# Shaping an antibody Fv against a Tsi6 domain-containing protein

Our target was a Tsi6 domain-containing protein from Pseudomonadota.

Target sequence: MNTTNLLSKIDQALTGIELNSSGASANIESIHRQLTWCRAQLTGQPSEHKQGPLTMGLIATREFDMWGDNPELASLINEIQRAFG

Starting Fv, numbered sequentially along each chain: VH: QVQLQESGPGLVKPSQTLSLTCSFSGFSISFYGRNYGWIRQPSGKGLEWLAYIYYDDDTYYNPSLKSRLTISKDTSKNQVSLKITSVTAADTAVYFCARGYGDGFQYWGQGTLVTVSS VL: DIQMTQSTSSLSASVGDRVTITCRASQRIKKSIAWYQQKPGKAVKLLIYYTEVLHSGVPSRFSGSGSGTDYTLTISSLQQEDFATYFCQQYNSNPYTFGQGTKLEIK

Every structure and outcome here came from computer prediction, and none was measured at the bench.

## Candidate 1

Introducing heavy-chain Y101E with light-chain E52T/L54S/S56K lowered predicted binding. CDR-H3 traded an aromatic ring for an acid, while CDR-L2 became more positive. Neither this candidate nor the start could be placed reliably on the target, so contacts offered no explanation. The start remained the running best.

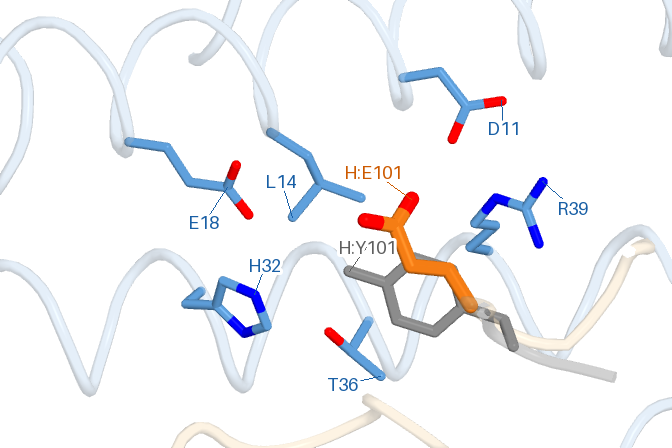
Heavy-chain Y101E, with the old side chain gray, the new one orange, and target residues including L14, T36 and R39 blue. In every panel, a dashed line is a polar contact in that particular model; the description keeps to bonds found in a majority of the models.

## Candidate 2

With heavy-chain F31R/G102A and light-chain Y49A/Y50H, modelled binding was diminished. Three aromatic side chains became charged, small or more polar. That may have cost packing surface, but the placement was too uncertain to tell.

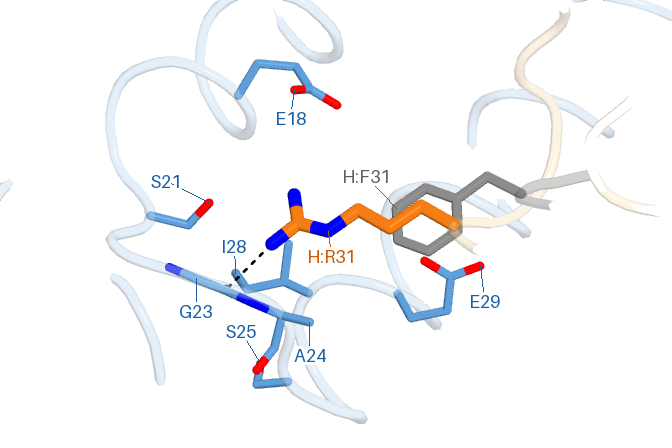
Heavy-chain F31R with target residues including E18, A24 and E29.

## Candidate 3

What heavy-chain Y32F/Y54D/Y101S/G102Y produced was weaker predicted binding. CDR-H1 lost a hydroxyl, CDR-H2 gained an acid, and the CDR-H3 tyrosine effectively moved along by one position. No dependable complex emerged.

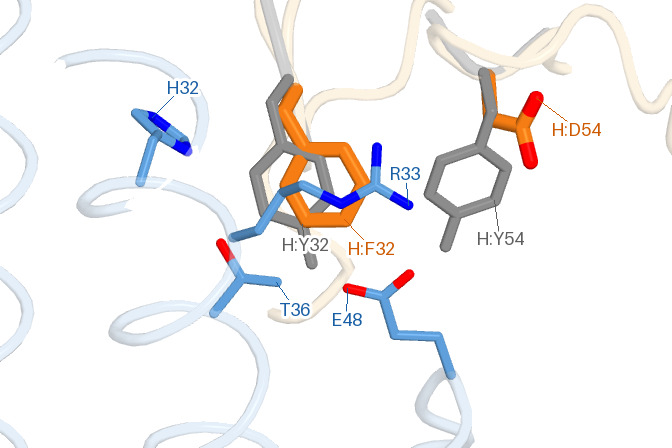
Heavy-chain Y32F/Y54D with target H32, R33, T36 and E48, the old binder overlaid on the new pose.

## Candidate 4

According to the prediction, heavy-chain Y32L/D103G with light-chain V53K/S56N made the binder worse at holding the target. Removing a CDR-H3 acid and adding a CDR-L2 lysine made the Fv more positive, but its docking stayed unresolved.

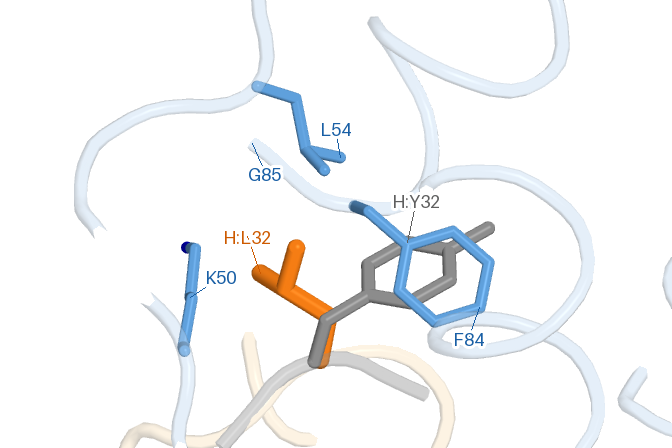
Heavy-chain Y32L with target K50, L54, F84 and G85, the old binder overlaid on the new pose.

## Candidate 5

The computed grip of the heavy-chain Y32D/Q106H variant loosened. A short acid replaced a CDR-H1 ring, and an imidazole replaced a CDR-H3 amide. Again, we had no trustworthy contacts to read.

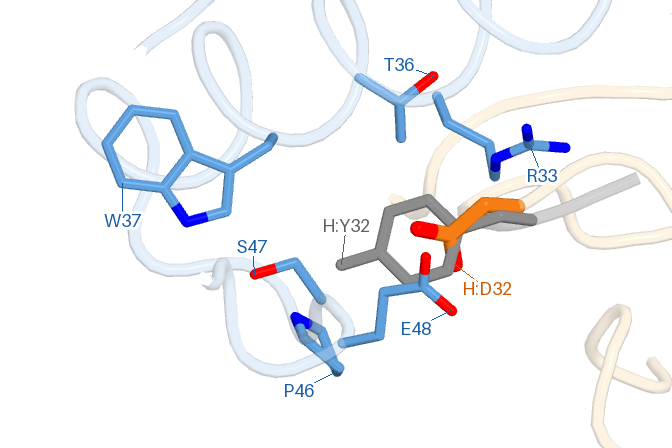
Heavy-chain Y32D with target residues including R33, T36 and E48.

## Candidate 6

Heavy-chain Y32F/R34Y/N35E/D103G was predicted to be an affinity-reducing change. CDR-H1 became more aromatic and more negative, while CDR-H3 lost an acid. With the orientation still unsettled, the cause was unclear.

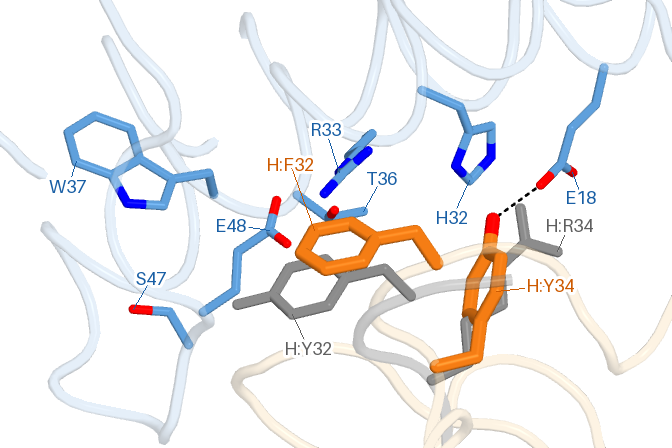
Heavy-chain Y32F/R34Y with target residues including H32, R33 and T36.

## Candidate 7

Introducing heavy-chain Y32S/Y54L lowered expected binding. CDR-H1 and CDR-H2 each gave up a tyrosine for something smaller, and no convincing arrangement appeared to explain the result. Our running best was still the start.

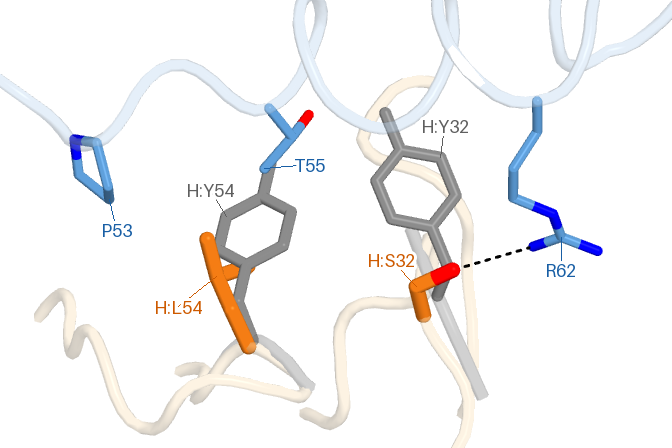
Heavy-chain Y32S/Y54L with target P53, T55 and R62, the old binder overlaid on the new pose.

## Candidate 8

With heavy-chain R34Y/Q106Y, predicted binding was greatly enhanced, and now we had an interface to look at. In CDR-H1, Y34 hydrogen-bonded to target H32 and rested against both that histidine and target T36. In CDR-H3, Y106 hydrogen-bonded to target R39.

Why might tyrosine suit this helical surface? It offers a flat ring for packing and a hydroxyl that can donate or accept a hydrogen bond. Removing an arginine may also have eased repulsion near target R33 and R39. Neither mutation earned the credit alone, though, and R34Y had not rescued candidate 6. Both went forward in the new running best.

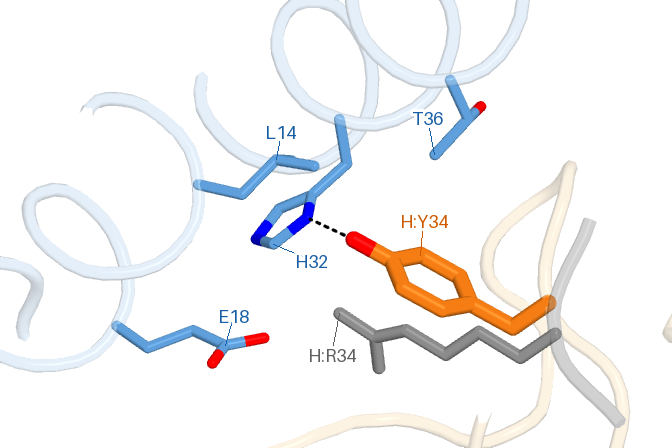
Heavy-chain R34Y with target L14, E18, H32 and T36.

## Candidate 9

What heavy-chain Y34T with light-chain Y49V produced was much weaker modelled binding. Heavy-chain Y34 had engaged target H32 and T36, while Y49, in the light-chain framework, had lain against target D11 and hydrogen-bonded to it. The Fv now lacked a reliable placement. Short, branched side chains probably could not span those gaps, although the two losses could not be separated.

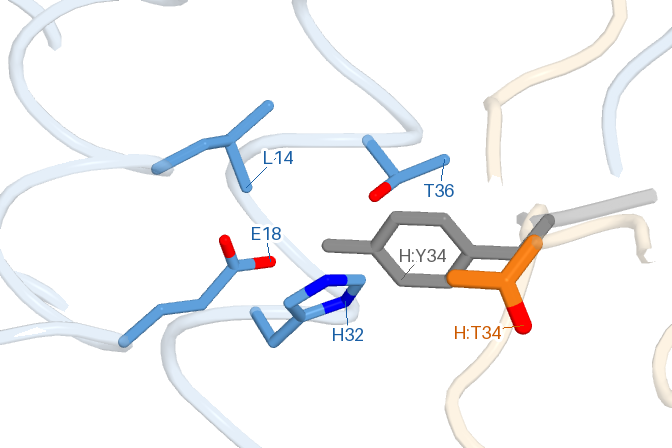
Heavy-chain Y34T with target L14, E18, H32 and T36.

## Candidate 10

According to the prediction, heavy-chain Y34R/Y101F made the binder far worse at holding the target, and the docking became uncertain again. Heavy-chain Y101 had nestled against target L14, T36 and R39, and phenylalanine kept its ring. We might therefore suspect the arginine, which replaced the hydrogen-bond partner of target H32, but the missing hydroxyl at 101 could also have mattered.

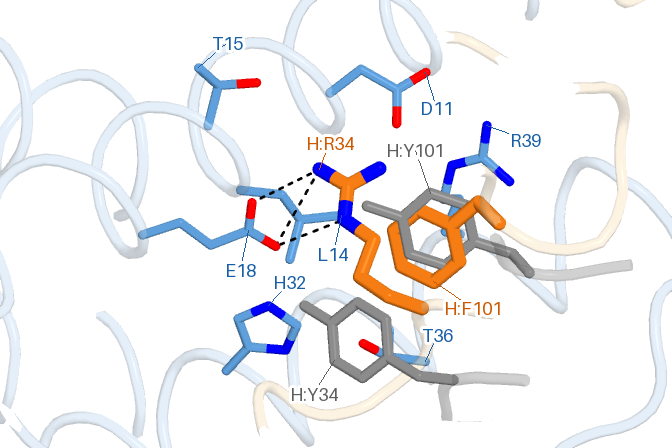
Heavy-chain Y34R/Y101F with target residues including L14, H32, T36 and R39.

## Candidate 11

With heavy-chain Y55W/D56N/G104A and light-chain N92Y, the predicted grip tightened. In CDR-H2, Y55 had only grazed target E48, whereas W55 packed against target S47 in the same loop. The other three positions made no consistent target contact before or after.

The broader ring may have fitted that loop better. Neutralizing heavy-chain D56 might also have eased repulsion from target E48, and alanine might have stiffened CDR-H3. No mutation was tested alone, and all four joined the running best.

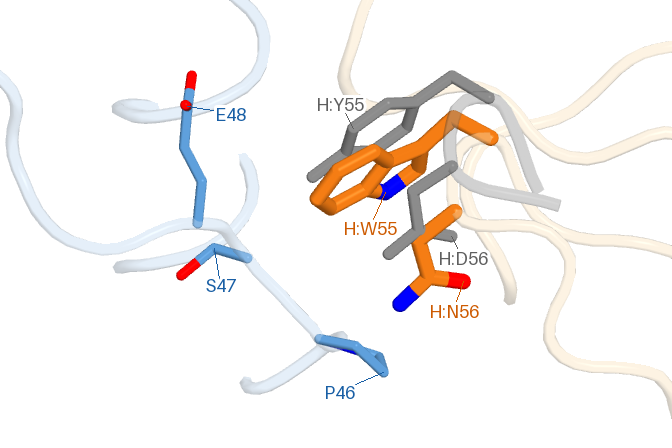
Heavy-chain Y55W/D56N with target P46, S47 and E48.

## Candidate 12

Heavy-chain Y32F/G102D was computed to be a strongly affinity-reducing change. Heavy-chain Y32 had leaned on target R33 and E48, with a backbone hydrogen bond to target T36, while heavy-chain G102 had brushed target Q45.

The Fv now sat differently. Its F32 met target S30, R33, Q34 and E48, with a backbone hydrogen bond to S30. Its D102 packed against target R62 and made a backbone hydrogen bond there. So new contacts were no guarantee of improvement. Perhaps the earlier fit needed the hydroxyl, the glycine's flexibility, or both.

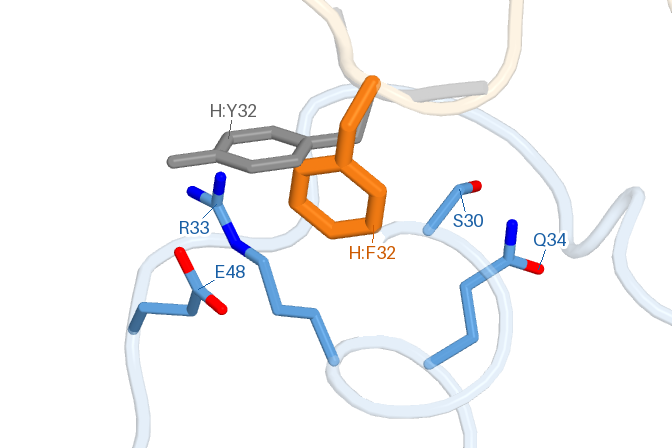
Heavy-chain Y32F with target S30, R33, Q34 and E48, the old binder overlaid on the new pose.

## Candidate 13

Introducing heavy-chain F31Y/Y101H/G102K with light-chain Y50F sharply lowered predicted binding and left no credible placement. Three packing residues had changed at once. Heavy-chain F31 had covered target A24, E29 and H32; heavy-chain Y101, target L14, T36 and R39; and light-chain Y50, target L7 and T43. The altered rings may have fitted poorly, or lysine may have crowded the space beside target Q45.

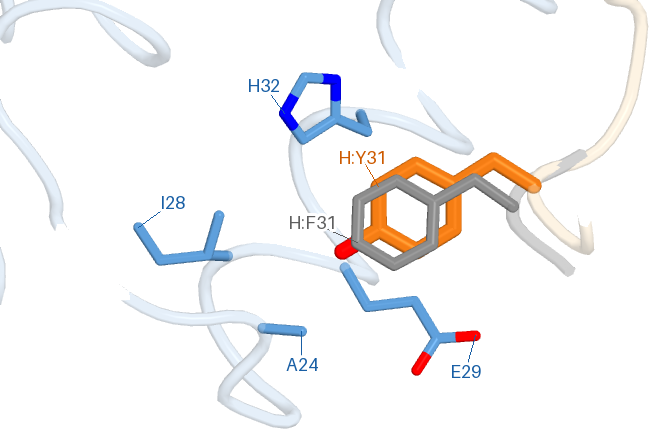
Heavy-chain F31Y with target A24, I28, E29 and H32, the variant overlaid on the earlier design's pose.

## Candidate 14

With heavy-chain Y54W and light-chain Y49Q/V53N/H55K, the modelled grip loosened greatly. Consider target D11. Light-chain Q49 kept the hydrogen bond to it but lost the tyrosine's packing against target L7 and D11. Light-chain K55 lost the histidine's hydrogen bond to that aspartate, and unchanged light-chain S56 lost its packing and backbone hydrogen bond there. Light-chain N53 merely skimmed target T4 and S8, where valine had packed.

There were gains too. Heavy-chain W54 kept target P46 and added Q45, heavy-chain Y106 packed and hydrogen-bonded with target D11, and heavy-chain Y107 gained packing against target E18. Apparently these could not offset the eroded light-chain patch.

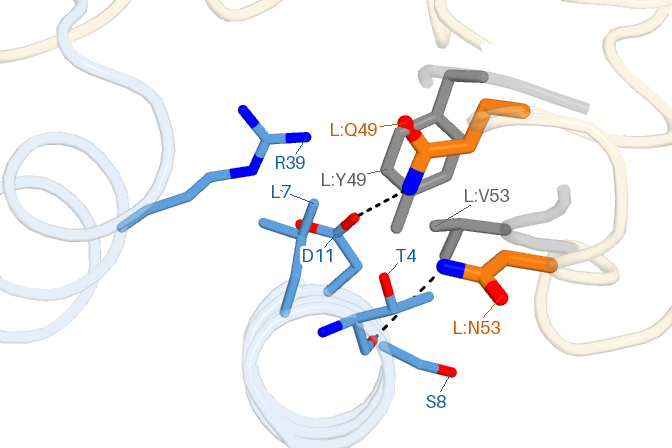
Light-chain Y49Q/V53N with target T4, L7, S8, D11 and R39.

## Candidate 15

Heavy-chain R99N/Y106H was predicted to reduce affinity severely. In CDR-H3, R99 had formed a salt bridge with target E18, but the shorter, neutral asparagine found no stable partner. Heavy-chain H106 lost the tyrosine's hydrogen bond to target R39 and only grazed target L58.

The Fv shifted, and CDR-H1 lost contacts as well: its F31 no longer packed against target A24, its Y32 lost the backbone hydrogen bond with target T36, and its Y34 stopped packing there. One or both of the replaced residues probably helped position the whole heavy chain.

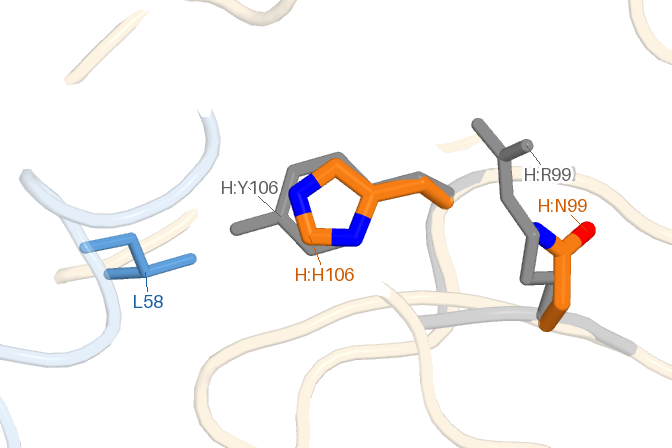
Heavy-chain R99N/Y106H with target L58, the old binder overlaid on the new pose.

## What the predictions favored

Candidate 11 was the overall best, carrying heavy-chain R34Y/Y55W/D56N/G104A/Q106Y and light-chain N92Y. Its predicted binding far surpassed the start's, although confidence in its interface was only moderate.

Final sequence: VH: QVQLQESGPGLVKPSQTLSLTCSFSGFSISFYGYNYGWIRQPSGKGLEWLAYIYWNDDTYYNPSLKSRLTISKDTSKNQVSLKITSVTAADTAVYFCARGYGDAFYYWGQGTLVTVSS VL: DIQMTQSTSSLSASVGDRVTITCRASQRIKKSIAWYQQKPGKAVKLLIYYTEVLHSGVPSRFSGSGSGTDYTLTISSLQQEDFATYFCQQYYSNPYTFGQGTKLEIK

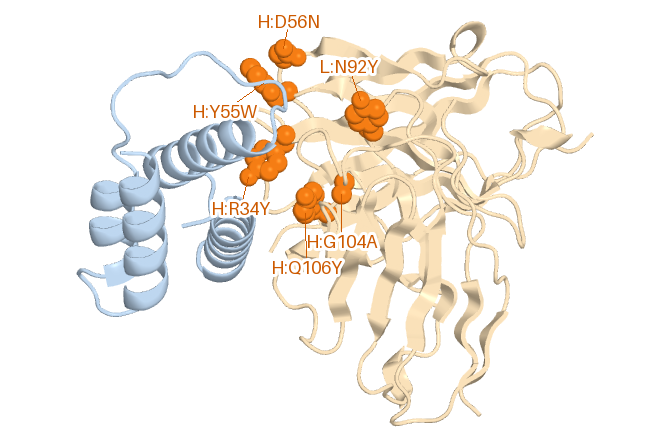
The whole final complex, with the target pale blue, the binder pale orange, and side chains that differ from the start as orange spheres.

So what did this target want? The predictions favored aromatic surfaces backed by polar bonds. On the heavy chain, that meant F31 and tyrosines at 32, 34, 101 and 106 along the target's helical stretch from E29 to R39, with Y54 and W55 against target P46 and S47. Heavy-chain R99 and D103 supplied opposite charges for target E18 and R39. On the light chain, Y49, H55 and S56 hydrogen-bonded with target D11, while Y50 and V53 offered packing to target T4, L7, S8 and T43.

Because mutations always came in groups, the advice for any single position remained an inference. Still, the predictions argued against shrinking the contacting rings, stripping their hydroxyls, putting a charge at heavy-chain G102, neutralizing heavy-chain R99, or thinning the light-chain contacts around target D11.